Mutating a minibinder against a tetratricopeptide repeat protein

The binder covered a patch of this tetratricopeptide repeat protein made of helix faces and a loop. The helices offered small nonpolar side chains among several acidic ones, while the loop presented an arginine, a methionine and a proline.

Target sequence: MDHFADRLRAAPQSRLQRGAATEALRLARELARQAQLLEDPSGEPREMPDAGMFAAADQITVAVHDLALVLTDEGQVDEAVQLVEEAQKRAGV

Starting binder, 66 residues: NNPPPTPWEERAAVGLLKLFVERKVSAGEFNEEKLKQEVASIFLEEFGFSPEVFEELFNKAVKEVL

Co-folded model of the target and the binder:
């Protein structure tokens, strides 16, 4: 748990936080959706609300934390890290 | 009728509230009533919580940080 959580938290989301609130919110929503589906595969995920551009980084942190609670597979962690990296590239940061 | 919060919605809201509390505490600027008023619209309007649920989740976040 803590090892995988540390890898996910170490992903380069800090640069995303400084650069693009729009991409940050999109990333937070993608991570939240994955976490909800892993926890309840038969449910319909709720979309993470837009908490405002100043909270977008906090919403990524919340989404990462929730995903880290349910991830146990290093492959899933690698995919989540790749999602963060791709979102950062789209934001141009 | 407003549907009750899902377990995920409660965790996400508490998690976000804890980050808001931690940031204010770290800056030496924590004021419970001021922070509650500053962030209320997020939880009442965007999450759609009743005021009673928001108060409960806010108090939980404060307790968990402090």
């Amino acid at each position: 748990m803590d090892h995988f959580a540390d890898r996910l938290r170490a992903a380069p989301q800090s640069r995303l936080q400084r650069g693009a609130a729009t991409e940050a919110l999109r990333l937070a929503r993608e991570l939240a959706r994955q976490a909800q589906l892993l926890e309840d595969p038969s449910g319909e995920p709720r979309e993470m609300p837009d908490a405002g551009m100043f909270a977008a980084a906090d919403q990524i942190t919340v989404a990462v934390h929730d995903l880290a609670l349910v991830l146990t597979d290093e492959g899933q962690v690698d995919e989540a890290v790749q999602l963060v990296e791709e979102a950062q590239k789209r934001a141009g940061v | 009728n407003n549907p009750p919060p899902t377990p995920w919605e409660e965790r996400a809201a508490v998690g976000l509230l804890k980050l808001f509390v931690e940031r204010k505490v770290s800056a030496g600027e924590f004021n419970e009533e001021k922070l509650k008023q500053e962030v209320a619209s997020i939880f009442l309007e965007e999450f759609g919580f009743s005021p009673e649920v928001f108060e409960e989740l806010f108090n939980k976040a404060v307790k968990e940080v402090l």

All structures here were computed, and every statement about binding rests on a prediction rather than a measurement.

The binder's first helix made most of the initial contacts. Its W8 lay against target A32, Q36, R46 and M48 and hydrogen-bonded to D66. Binder E9, R11 and R23 formed salt bridges with target R46, E39 and D58, respectively, while L16, L19 and F20 covered the target helix around A55 to T61. From the binder's second helix, I42 and F47 reached target A51 and P49. Each variant was compared with the baseline, the best design up to that point.

The first variant, T6P with R23E, ranked worse than the starting design. Binder T6 had rested against target R46, and R23 had paired with target D58. The variant could not be placed reliably, so its contacts were unknown. A glutamate facing an aspartate could plausibly turn attraction into repulsion, although the proline may also have contributed.

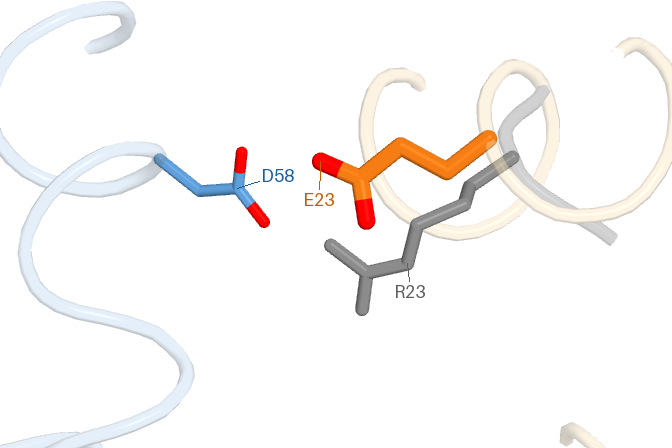
R23E near target D58, with the old side chain in gray, the new one in orange and target residues in blue, as in all close-ups. Only one of the repeated predictions is pictured each time, with dashes for its possible hydrogen bonds; the text follows the consensus of the predictions, so the two can differ.

L16K was predicted to weaken binding. The binder's leucine had lain against target D58 and Q59, and the lysine version had no dependable binding mode. A nearby aspartate might seem to invite a positive charge, but the result suggested that this site needed nonpolar packing, perhaps because partly burying a lysine costs too much.

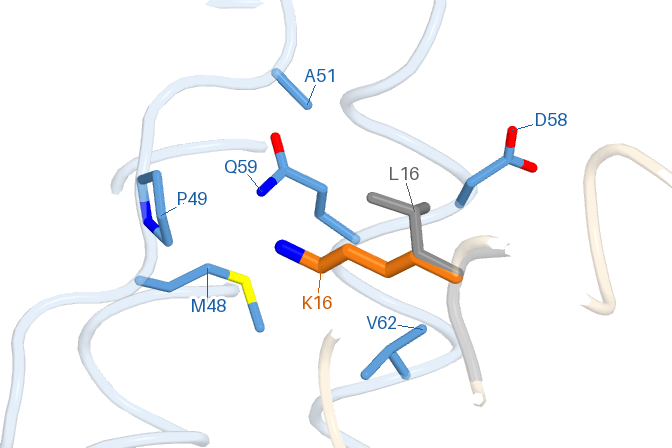
L16K overlaid on the baseline pose, with target M48, P49, A51, D58, Q59 and V62.

The combination of L19I, I42V and E46L underperformed in silico. Binder L19 had contacted target D58 and T61, I42 had covered A51, and binder E46 had only grazed P49 and D50. No trustworthy complex emerged. Isoleucine branches closer to the backbone than leucine, and valine has less reach than isoleucine, so either could have loosened the fit.

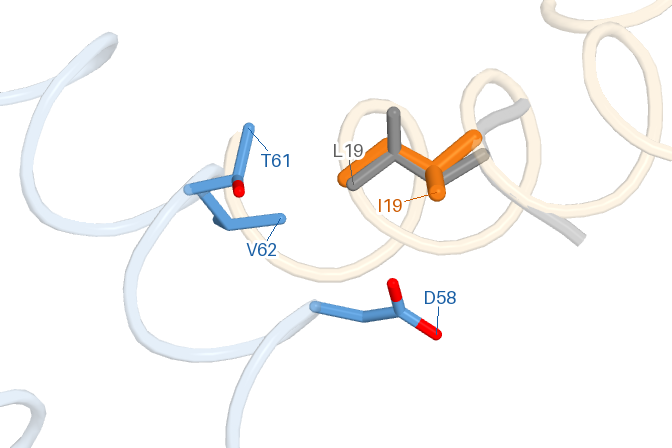
L19I beside target D58, T61 and V62.

With T6A and F47L, the modelled interface deteriorated. Binder T6 and F47 had both leaned on the target's loop, at R46 and P49, and the variant's placement was uncertain. Aromatic rings stack well against proline, so losing the phenylalanine was a reasonable suspect, but the shorter side chain at position 6 could not be excluded.

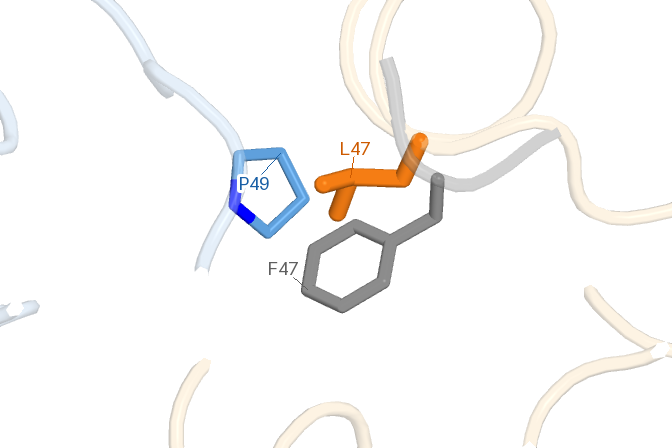
F47L superimposed on the baseline pose, next to target P49.

F20W together with E46G ranked better. Binder F20 had sat against target A55, whereas W20 hydrogen-bonded to target D58, something the indole NH can do and a phenyl ring cannot. G46 still brushed target P49, and removing the glutamate took a negative charge away from the vicinity of target D50. Either change could have helped.

Elsewhere, binder W8 gave up its hydrogen bond to target D66 and gained contact with E47, and binder R23 came close to the similarly charged target R9. Both mutations were carried into the new baseline, in which binder R11 bridged to target D66 as well as E39.

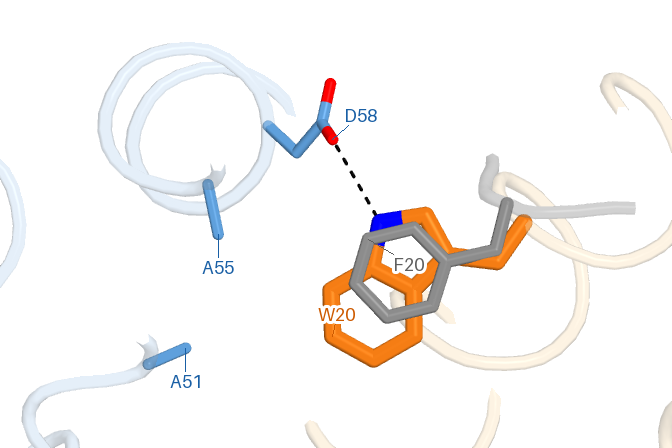
F20W with target A51, A55 and D58.

Pairing E9Y with I42G was expected to reduce affinity. Binder E9 had lain along target R46 and I42 against A51, and the prediction could not settle on an arrangement for the variant. Tyrosine removed a negative charge beside the arginine, while glycine removed a nonpolar side chain and tends to destabilize helices. Their effects could not be separated.

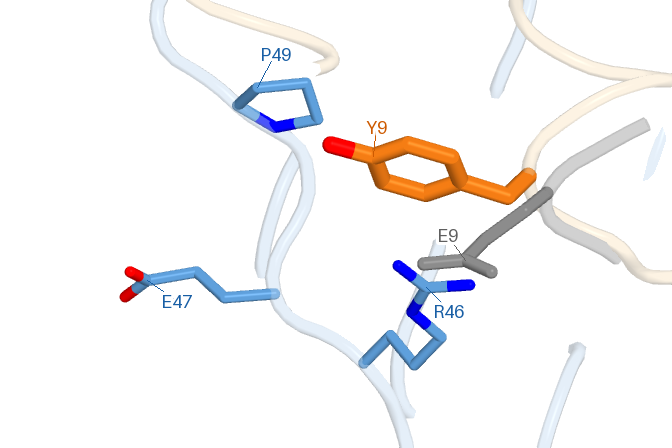
E9Y near target R46, E47 and P49.

A variant carrying R11H, R23F and F47Y ranked far worse. The binder's arginines had formed salt bridges, R11 with target E39 and D66 and R23 with D58, while F47 had covered P49. There was no reliable pose to inspect. Histidine is shorter and mostly neutral, and phenylalanine is uncharged, so lost charge pairing was a likely explanation, with the tyrosine's share unknown.

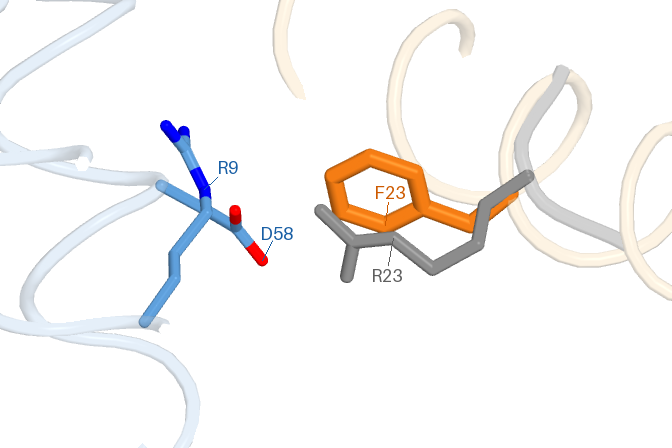
R23F overlaid on the baseline pose, with target R9 and D58.

E9Q plus F47W underperformed the baseline in silico. Binder Q9 stayed against target R46 and hydrogen-bonded to it, and W47 lay on target P49 as the phenylalanine had. Binder W8 recovered its hydrogen bond to target D66 but lost E47. With the local contacts preserved, the cause was not obvious, though a neutral amide should attract arginine less than a carboxylate does.

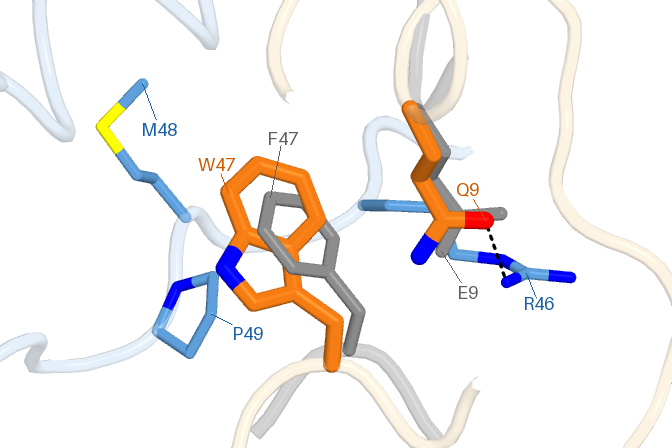
E9Q and F47W with target R46, M48 and P49.

R23K and E32R left the ranking about the same. Binder K23 kept the salt bridge to target D58 without the close approach to target R9, and binder position 32 made no lasting contact with either side chain. Lysine therefore seemed an adequate stand-in for arginine, but neither mutation was kept.

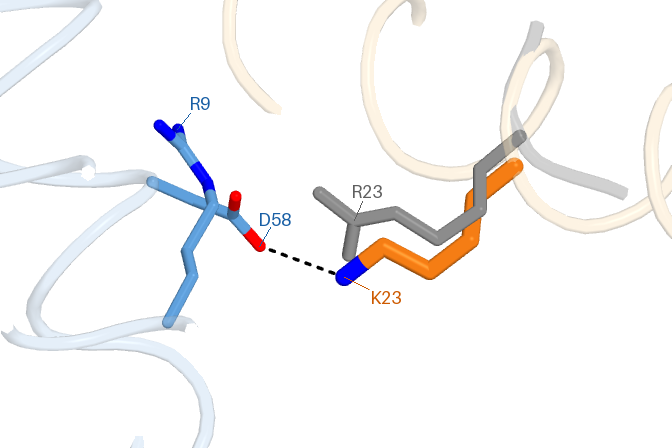
R23K with target R9 and D58.

P7N made little difference to predicted binding. The binder's proline had only skimmed target E39, and the asparagine had no persistent partner, consistent with a position on the margin of the interface. The baseline retained P7.

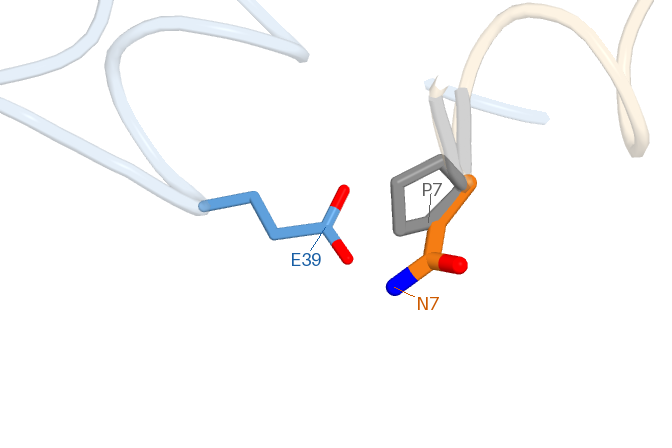
P7N near target E39.

N2P, L19M and E64L together were predicted to strengthen binding. Binder M19 lay against target D58 and T61, just as the leucine had, while binder positions 2 and 64 had no sustained contact before or after. Flexible, unbranched methionine may have fitted the surface more closely, or the other mutations may have acted through the binder's own structure. The contacts did not settle this, and all three entered the baseline.

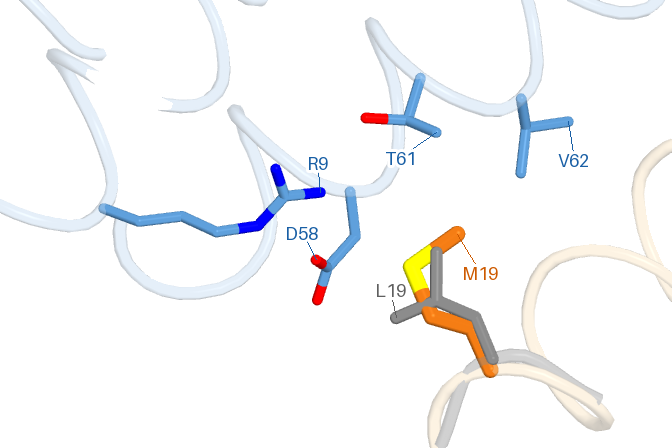
L19M with target R9, D58, T61 and V62.

The modelled interface deteriorated with E9M, R11F and R23Q. Binder M9 still lay along target R46, but F11 no longer engaged the target, giving up the salt bridges to E39 and D66. Q23 held target D58 by a hydrogen bond in place of a salt bridge. Binder W8 traded target E47 for packing and a hydrogen bond at D66, and M19 gained V62. Those additions apparently did not make up for the charges removed.

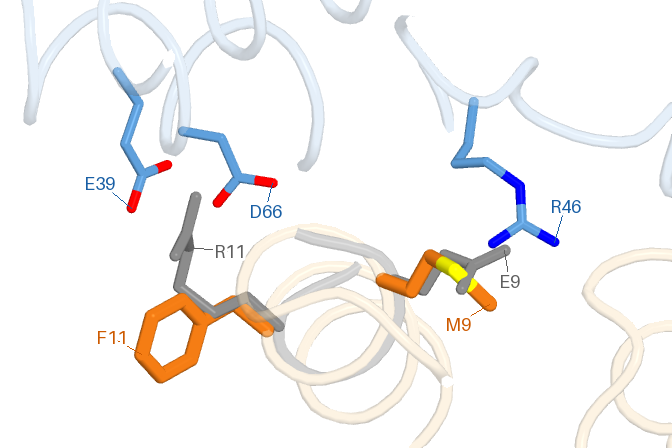
R11F and E9M with target E39, R46 and D66.

E9D alone ranked worse. Binder D9 stayed against target R46 and even formed a salt bridge that the glutamate lacked in this baseline. The backbone of binder F47 also gained a hydrogen bond to R46, while W8 again left target E47 to contact and hydrogen-bond with D66. The shorter side chain may have drawn the interface into a less favorable arrangement. A salt bridge here was evidently no guarantee of a better prediction.

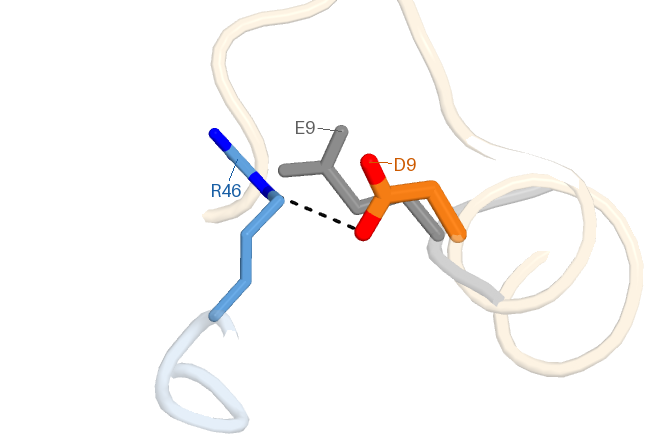
E9D beside target R46.

F58Y performed about the same in silico. This position in the binder's third helix did not engage the target with either ring, so the added hydroxyl had no target partner. The mutation was not carried forward.

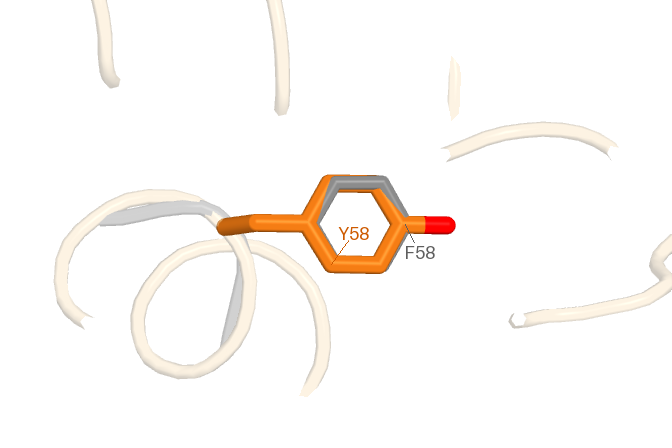
F58Y, with no target residue close enough to be drawn.

P3D was expected to enhance affinity by a large margin. The proline, in the binder's N-terminal loop, had made no regular contact, and the aspartate only just reached target R46. So light a touch hardly explained the size of the gain. Extra negative charge near the arginine could have helped at a distance, or losing the proline could have freed the loop. D3 joined the baseline, in which binder E9 once more formed a salt bridge with target R46.

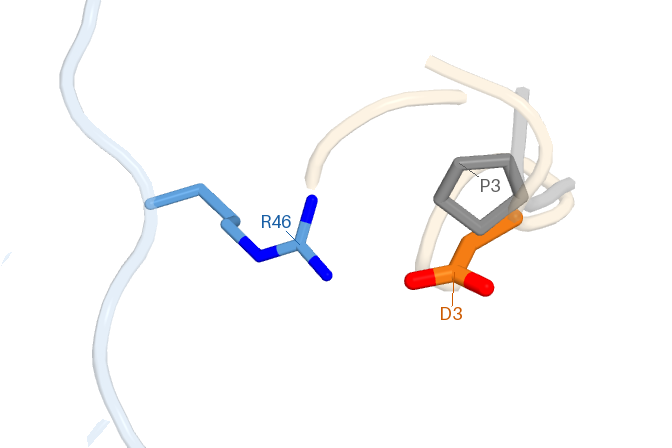
P3D near target R46.

W8T, G15M and R23N in combination were predicted to weaken binding sharply. Binder W8 had spanned target A32, Q36, R46, E47 and M48, G15 had lain just within reach of V62, and R23 had paired with D58. The variant yielded no credible pose. Threonine could hardly cover the same surface as tryptophan, methionine may have crowded V62, and asparagine lacked the positive charge, so any of them could have contributed.

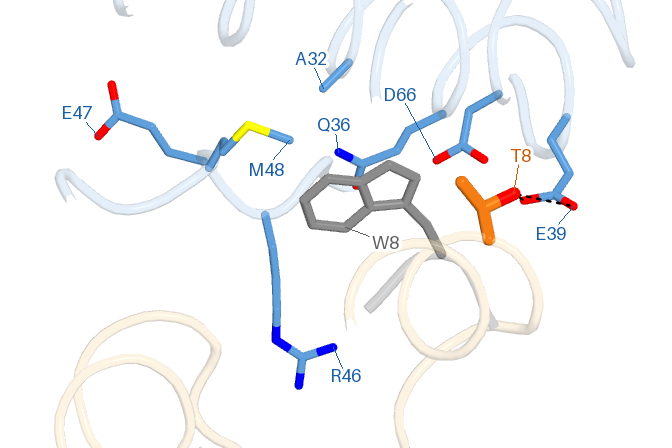
W8T with target A32, Q36, E39, R46, E47, M48 and D66.

E9M by itself ranked far worse. Binder M9 kept the packing against target R46 but could not form the salt bridge, and W8 exchanged contact with target E47 for D66. That shift of W8 had also accompanied glutamine and aspartate at position 9. Taken together, the variants suggested that glutamate suited this site through both its charge and its length.

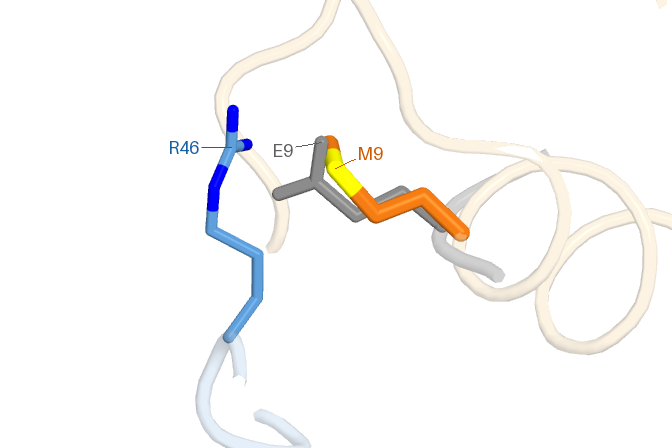
E9M beside target R46.

The best design overall was the one that gained P3D. It carried N2P, P3D, L19M, F20W, E46G and E64L, ranked far better than the start, and had a confidently predicted interface.

Final binder: NPDPPTPWEERAAVGLLKMWVERKVSAGEFNEEKLKQEVASIFLEGFGFSPEVFEELFNKAVKLVL

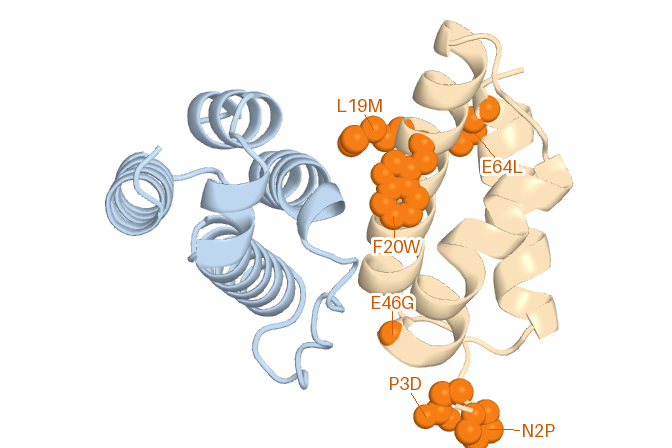
The final complex, with the target in pale blue, the binder in pale orange and side chains that differ from the start as orange spheres.

Around the target's R46, the predictions favored acidic binder residues: glutamate at position 9 and aspartate at position 3, the clearest single gain. Beside them, T6 rested on that arginine and W8 covered the broad patch from target A32 and Q36 to the loop. Facing the target's acids, they favored positive charge, with binder R11 at E39 and D66 and arginine or lysine at position 23 for D58, although these positions were only changed alongside others.

Across the middle, the favored design was largely nonpolar. Binder L16 lay on target D58, Q59 and V62, M19 on D58 and T61, I42 on A51 and F47 on P49, while W20 supplied a hydrogen bond to D58. Neither M19 nor W20 was tested alone.

The predictions argued most directly against lysine at binder position 16 and against methionine or aspartate at position 9. More tentatively, since the evidence came from combined mutations, they disfavored removing the positive charge at 11 or 23, shrinking W8 or I42, and replacing F47.